Mutations in a minibinder designed against a DUF302 domain-containing protein

The target is a DUF302 domain-containing protein from Adineta steineri.

Target sequence: MNDEQYTIHHIEHISSRSFEEVITDFETLVGNVENGTFGKLSAAANNEEDFNKRVREHEEKSGFMQFLLIDHGQWLPHVGINGKKARMYTIGNPLIAQTMLKYDIRVGLNVPVRLFIYENSNDNTVRLAYDLPSSLMSRLKNEEVTTAAKKLDAKLGDLCENVANAFKRQN

Starting binder sequence: MFKLSLPATPEQKEDARSLVRLYRRKAREKIREAAGGGASAEQREQIAILLSNAERLAEQLRNS

Structure prediction before any mutation:
């Protein structure tokens, strides 16, 4: 067993929008697909060109697709916990992920990216939260991976900031 | 990804137009899905959010 410690950066974009407004915009921009859709499209692809085409068809305006949704707010009432609004997504783009995975397959722990959207009852805000991809990848000490991960940082930050504030009629 | 700020570049304006089209397309899809059995409260809220977002952004474009 190997044990390793390293520092990550945790990011939260803060929104005064309602949870419903945030998740509706977010899902519009990354898609709203059934869990397992990527497995199906991958299994159906015949070659590289066909695979890329299928990914691009699921790639929404943000340049991401959704892989997984766990809606904690949906199941928690079954165990007596009510009023929680929280969704854990995984989002990504295989056309980006392959540019890191080819250098180090251990990147696969951190792609697709986990994104957590939740209502913060302490200050009545909605948060779009994630661990910064380049910080997660820094453990691998690979410059090519880190360079690609910084591009992912920018895309993810733009998506989350646009959802958090751009649609709140700032002008 | 678009945040309409003044002055907006041609690229930013086109991104916003594309987003307006996307919101409207998604709203139409959800309306069609609901026609088969009546819209749930959740579906109605989603449709309203999408249409409101499209109109807000379209108005910003007209005024830019």
């Amino acid at each position: 067993m190997n044990d390793e410690q390293y520092t990550i950066h945790h990011i939260e974009h803060i929104s005064s929008r309602s949870f419903e407004e945030v998740i509706t915009d977010f899902e519009t921009l990354v898609g709203n697909v059934e869990n397992g859709t990527f497995g199906k499209l991958s299994a159906a692809a015949n070659n590289e060109e066909d695979f890329n085409k299928r990914v691009r068809e699921h790639e929404e305006k943000s340049g991401f697709m959704q892989f997984l949704l766990i809606d904690h707010g949906q199941w928690l009432p079954h165990v007596g916990i009510n009023g929680k609004k929280a969704r854990m997504y995984t989002i990504g783009n295989p056309l980006i992920a392959q540019t890191m995975l080819k250098y180090d397959i251990r990147v696969g722990l951190n792609v697709p990216v986990r994104l957590f959207i939740y209502e913060n009852s302490n200050d009545n805000t909605v948060r779009l939260a994630y661990d910064l991809p380049s910080s997660l990848m820094s453990r691998l000490k690979n410059e090519e991976v880190t360079t690609a991960a910084k591009k992912l940082d920018a895309k993810l930050g733009d998506l989350c900031e646009n959802v958090a504030n751009a649609f709140k009629r700032q002008n | 990804m678009f945040k309409l700020s003044l002055p907006a570049t041609p690229e930013q304006k086109e991104d916003a137009r594309s987003l307006v089209r996307l919101y409207r397309r998604k709203a139409r899809e959800k309306i069609r899905e609901a026609a088969g059995g009546g819209a749930s409260a959740e579906q109605r809220e989603q449709i309203a959010i999408l249409l409101s977002n499209a109109e807000r952004l379209a108005e910003q474009l007209r005024n830019s």

Every structure and binding effect described here is predicted by computation, not measured.

The first variant carries L19K, L22F and N53S. In the starting binder, L19 and L22 lie in the first helix, L19 against target K61 and F167 and L22 against target T28, while N53 in the second helix hydrogen-bonds to target D25. The predicted effect is strongly negative. No reliable binding arrangement emerges. A lysine beside target K61 may be repelled, though the other mutations could also contribute.

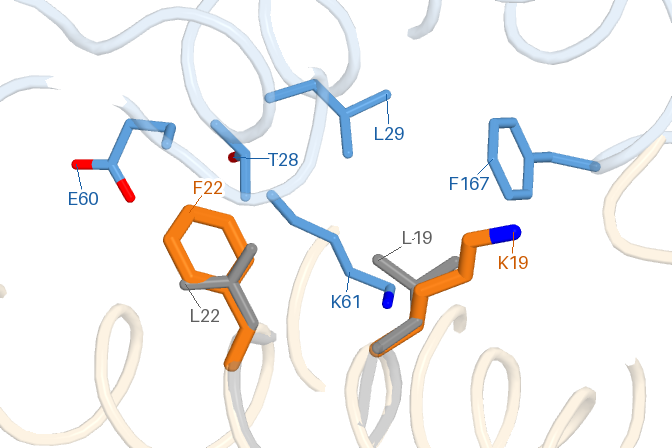
L22F and L19K overlaid on the earlier pose near target T28, K61 and F167, with old side chains gray, new ones orange and target residues blue. Here and below, any dashes link polar atoms that lie close in one sampled model; a bond that most other predictions lack is treated as absent in the text.

S18F, E45A and I49F come next. Binder S18 grazes target K61, E45 sits against the like-charged target E20, and I49 rests on target E20, E21 and T24. This variant ranks worse than the start, and its placement is uncertain. The phenylalanines may be too bulky, outweighing any relief of charge repulsion.

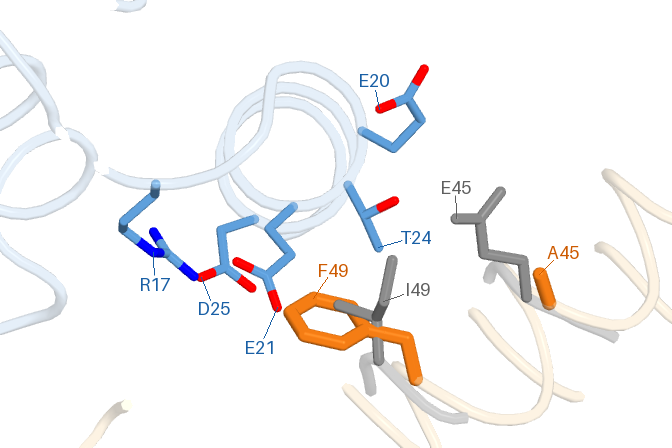
I49F and E45A near target E20, E21 and T24.

Another variant pairs L4A, at a loop position with no stable contact, with L19E, at the leucine touching target K61 and F167. Its rank is essentially unchanged, so the start remains the current lead. A4 brushes target K168 to Q170, and E19 keeps K61 but loses F167, which binder N53 now touches. Leucine therefore seems dispensable at position 19.

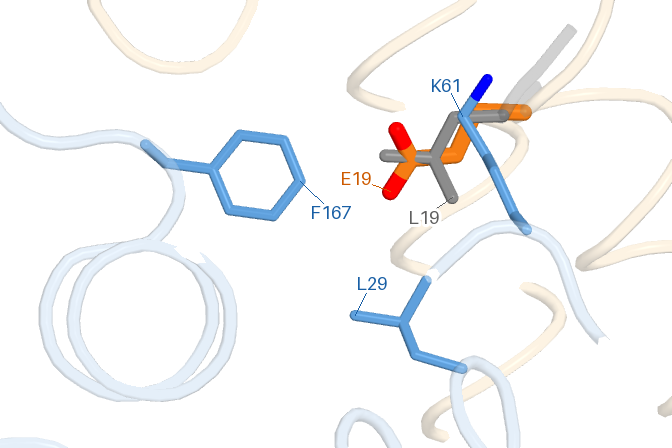
L19E near target K61 and F167.

D15E and L19D both alter the first helix, where D15 makes a backbone hydrogen bond with target K61 and L19 contacts target K61 and F167. The predicted effect is positive, and this variant becomes the current lead. Both new carboxylates form salt bridges with K61, and the binder shifts, bringing its Y23 and N53 against F167. Charge pairing probably helps, although neither mutation is tested alone.

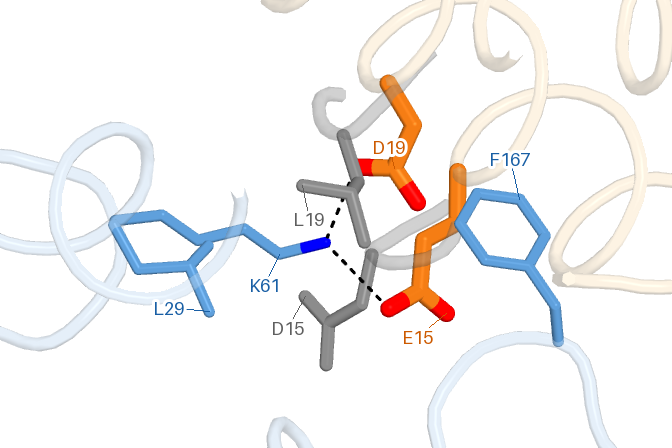
L19D and D15E near target K61 and F167.

The next variant combines K3E, S5Y and L50S. In the binder's N-terminal loop, K3 lightly touches target F167 and S5 has no stable partner; L50, in the second helix, covers target T24. It ranks far worse, with no dependable model of the complex. Serine may leave T24 poorly covered, but the loop mutations could matter as much.

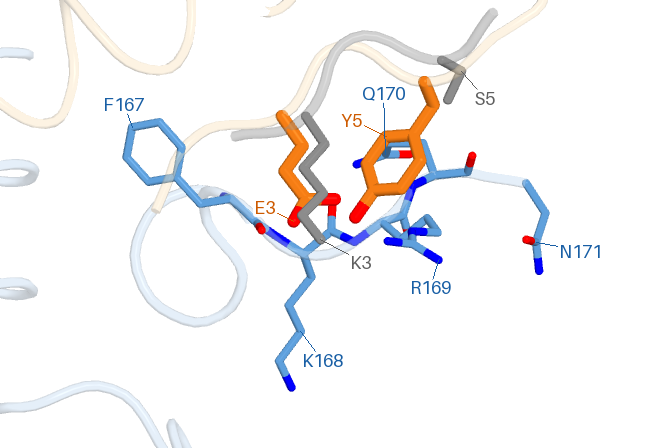
S5Y and K3E overlaid on the earlier pose near target F167 to N171.

D19Q, G37S and E45V replace the salt-bridge partner of target K61, a loop glycine without lasting contacts, and the glutamate beside target E20. The predicted effect is large and negative, leaving the binder without a settled position. Neutral glutamine cannot form the salt bridge, and serine may restrict a turn that favors glycine.

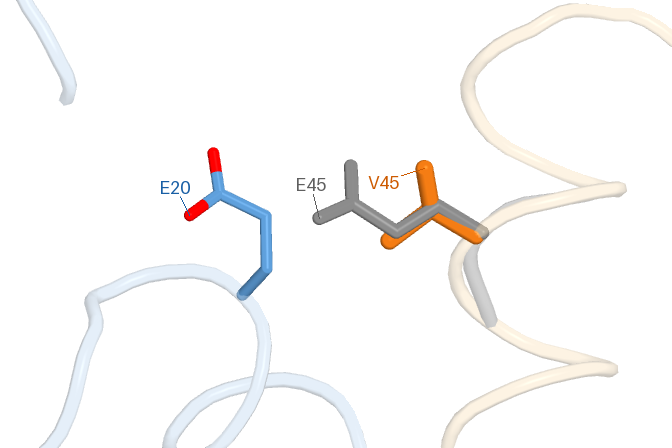
E45V overlaid on the earlier pose beside target E20.

E15Y, K26M and N53Q all affect polar contacts. Binder E15 pairs with target K61, K26 pairs with target E60 and lies against T28, and N53 hydrogen-bonds to target D25 while touching F167. The variant ranks far below the current lead. Its arrangement is unresolved, plausibly because the charges at positions 15 and 26 disappear together.

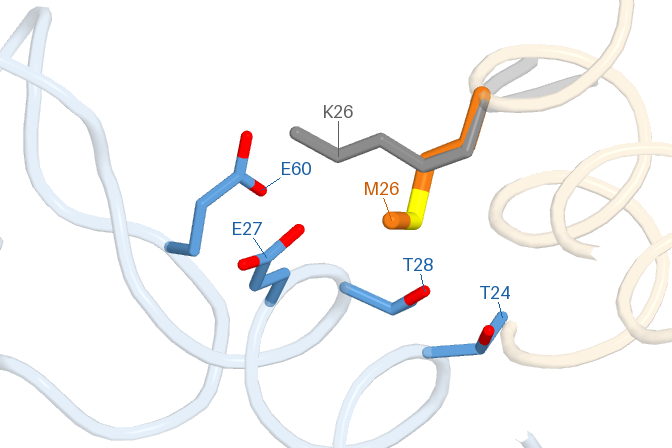
K26M overlaid on the earlier pose near target T28 and E60.

The following variant introduces Y23W, K26T and N53I. Binder Y23 and N53 both hydrogen-bond to target D25 and touch F167, Y23 also meets target T28, and K26 pairs with target E60. Here the predicted effect is sharply negative, and no trustworthy complex is obtained. Isoleucine has no side-chain donor and threonine no charge, so both acidic target residues probably lose partners.

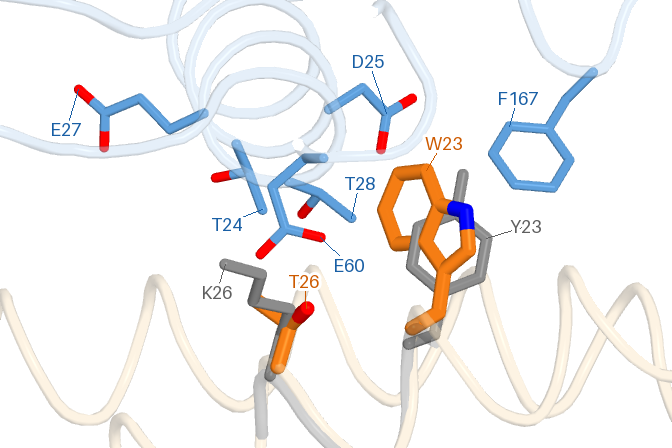
Y23W and K26T overlaid on the earlier pose near target D25, T28 and E60.

K3R, L50M and Q60M are tested together. Binder K3 grazes target F167, L50 lies on target T24, and Q60, late in the second helix, makes no stable contact. This variant ranks better and takes over as the current lead. R3 reaches target Q170, M50 stays on T24, and M60 has no consistent partner. Elsewhere, binder M1 gains target N162, F2 gains target A166, and Q46 hydrogen-bonds to target E27. The benefit may come from a better overall fit and cannot be assigned to one mutation.

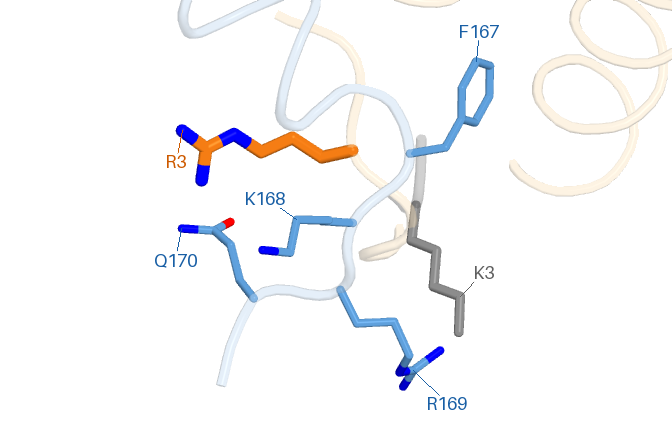
K3R near target F167 and Q170.

L4D and N53W change a loop residue that skims target R169 and the asparagine that engages target D25 and F167. The result ranks much worse, without a credible binding mode. Tryptophan is probably too large to reproduce the asparagine's hydrogen bond, although D4 may share responsibility.

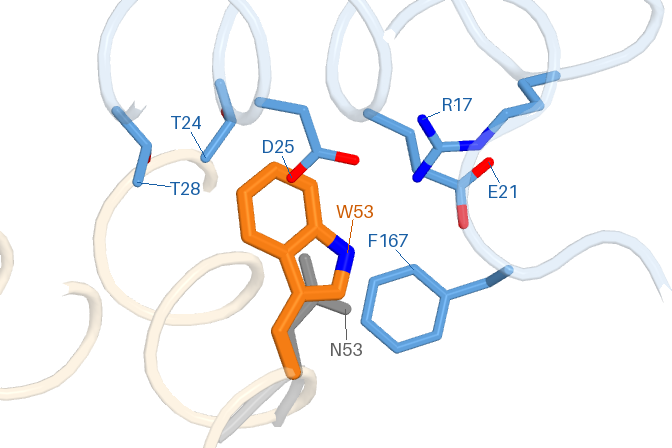
N53W overlaid on the earlier pose near target D25 and F167.

The next mutations are F2L, L22M and E45L. Binder F2 nestles among target D25, L29, A166 and F167, with a backbone-to-backbone hydrogen bond to F167. L22 touches target T28 and K61, and E45 adjoins target E20. A strongly negative effect is predicted, and the binder cannot be placed reliably. Leucine may fill the F2 site less well than an aromatic ring.

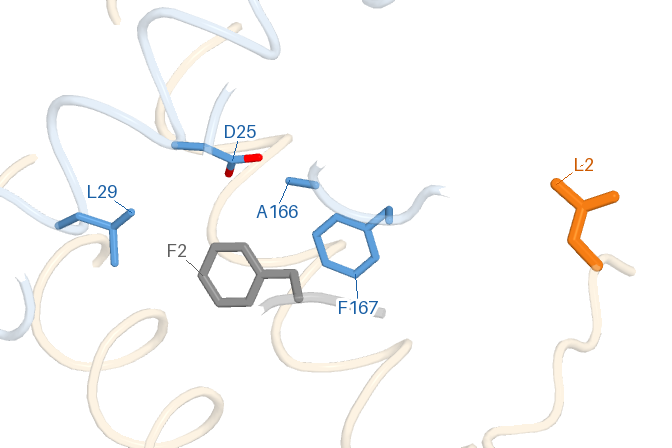
F2L overlaid on the earlier pose near target L29, A166 and F167.

F2D, L22Y and R25L alter that same phenylalanine, the leucine against target T28 and K61, and an arginine paired with target E60. The variant ranks far worse and yields no convincing arrangement. Aspartate would put a negative charge near target D25 and nonpolar L29, while leucine at position 25 cannot form a salt bridge.

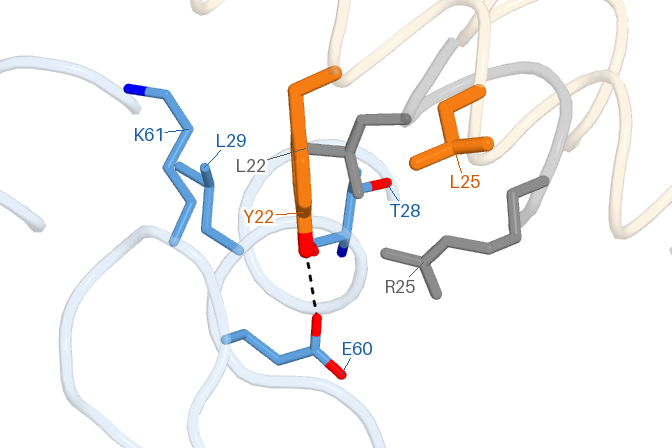
L22Y and R25L near target T28, E60 and K61.

S5R, K30L and M50Q follow. Binder S5 brushes target Q170, K30 in the first helix has no stable contact, and M50 covers target T24. The predicted effect is markedly negative, with the complex left undefined. A polar residue at position 50 may suit T24 poorly, as with serine earlier, but neither substitution is isolated.

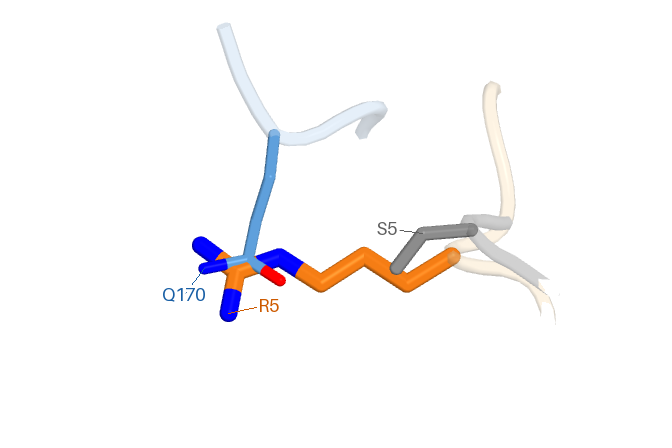
S5R overlaid on the earlier pose beside target Q170.

Another variant carries E14A, E45V and M50L. Binder E14 has no regular partner, E45 neighbors target E20, and M50, on target T24, reverts to its starting identity. This combination ranks far worse and has no well-defined pose. The contacts do not explain it, since leucine served at position 50 earlier and valine should remove a repulsion.

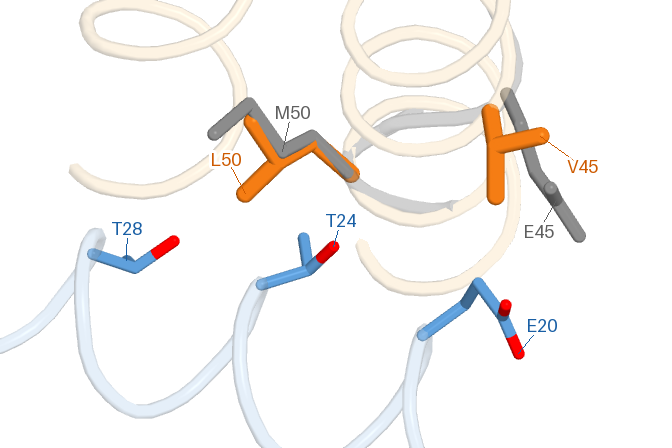
M50L and E45V overlaid on the earlier pose near target E20 and T24.

M1F, Y23L and E45R span the loop and both helices. Binder M1 touches target L29, K61 and N162, Y23 hydrogen-bonds to target D25 and lies against T28, and E45 faces target E20. The predicted effect is negative. F1 loses N162, L23 loses D25, and R45 touches E20 without forming a salt bridge. These losses apparently outweigh a new hydrogen bond from binder S18 to target K61.

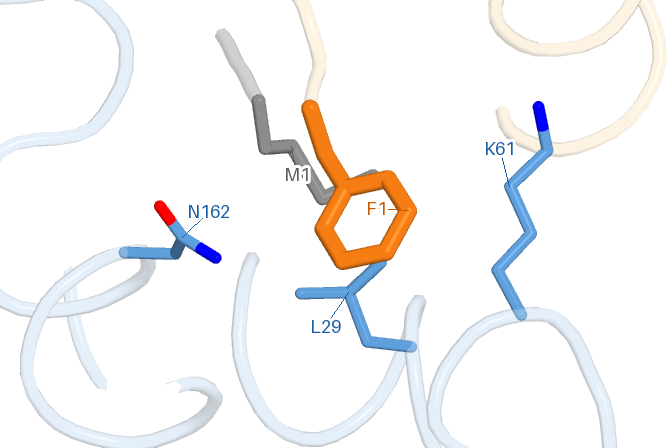
M1F near target L29, K61 and N162.

R3Q and L4Q modify the loop, where R3 rests on target Q170 and L4 skims target R169. The predicted effect is neutral, and the current lead is kept. Q3 only grazes target F167, whereas Q4 hydrogen-bonds to the backbone of target N165 and K168 and touches F167, K168 and Q170. Gains at one position may offset losses at the other.

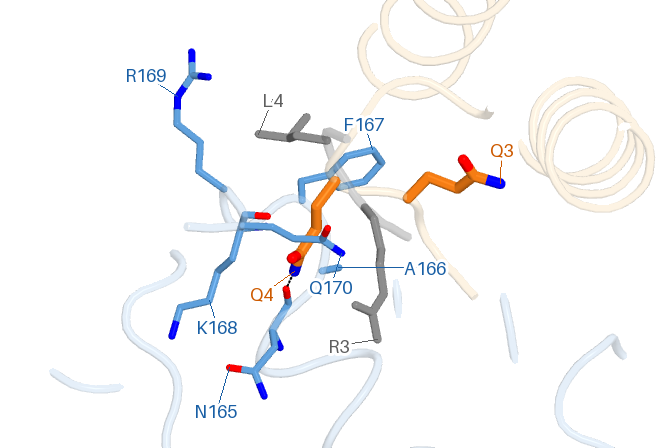
L4Q and R3Q near target N165, K168 and Q170.

M1V, F2Y and Y23W come next. Binder M1 contacts target L29, K61 and N162, F2 occupies the site by target L29, A166 and F167, and Y23 hydrogen-bonds to target D25. The variant ranks much worse. V1 and Y2 make only glancing contacts, and the backbone hydrogen bond to F167 disappears. W23 still touches target D25 and T28 but forms no hydrogen bond, and binder Q46 loses its bond to target E27. Even chemically similar replacements appear to loosen the fit when combined.

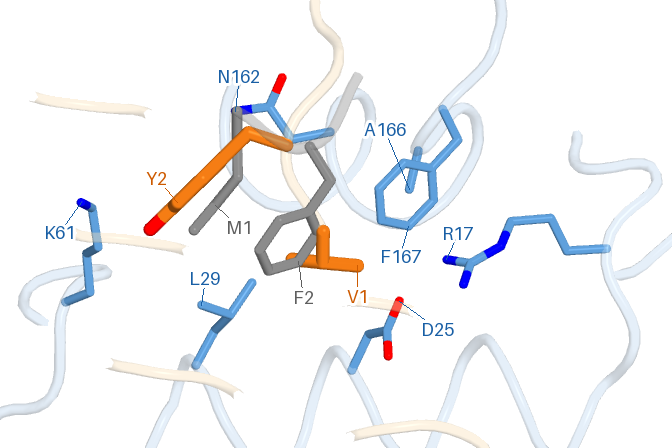
F2Y and M1V near target L29, N162, A166 and F167.

E15M, R25L and K30I make the first helix more hydrophobic. Binder E15 pairs with target K61 and R25 with target E60, while K30 has no lasting contact. The predicted effect is heavily negative. No reliable placement is found, consistent with the loss of complementary charges at E60 and K61.

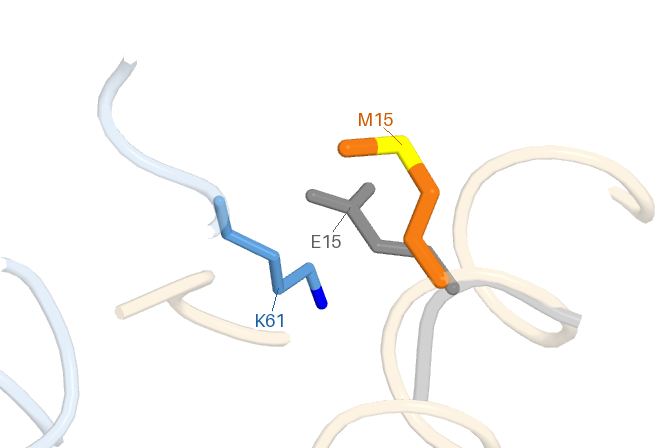
E15M beside target K61.

S5P, L6N and Q12D involve the loop and first helix. Binder S5 brushes target Q170, and neither L6 nor Q12 has a stable partner. This variant ranks far better and becomes the current lead. P5 and N6 only graze Q170, and D12 makes no consistent contact, so direct contacts do not account for the gain. Proline may stiffen the loop, and aspartate may stabilize the start of the helix.

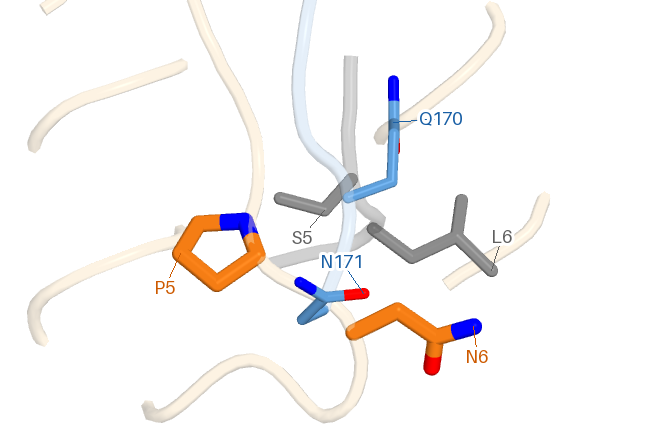
S5P and L6N near target Q170 and N171, with the previous binder overlaid on the new pose.

That variant is the best overall, ranking far better than the start with a confidently predicted interface. It retains K3R, S5P, L6N, Q12D, D15E, L19D, L50M and Q60M.

Final binder sequence: MFRLPNPATPEDKEEARSDVRLYRRKAREKIREAAGGGASAEQREQIAIMLSNAERLAEMLRNS

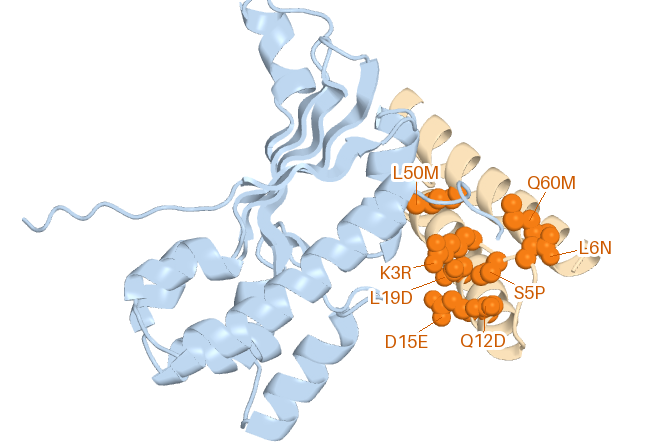
The final complex, with the target pale blue, the binder pale orange and side chains that differ from the start as orange spheres.

The predictions favor charge complementarity along the binder's first helix: acidic E15 and D19 for target K61, supported by a hydrogen bond from S18, and basic R25 and K26 for target E60. They also favor the hydrogen-bond donors Y23 and N53 at target D25, and Q46 at target E27. Nonpolar contact comes from binder M1 and F2 around target L29, L22 on target T28, and I49 and M50 on target T24. Target F167 is surrounded by binder F2, Y23, N53, R56, L57 and M60. Beyond the direct contacts, the predictions favor P5, N6 and D12 as a set.

The predictions disfavor removing the charges that face target E60 and K61, replacing binder F2, L22, Y23 or N53, and making position 50 polar, although all these mutations occur in combinations. Binder E45 remains close to the like-charged target E20, yet every variant that replaces it ranks worse, so an apparent repulsion is not by itself sufficient grounds for a mutation.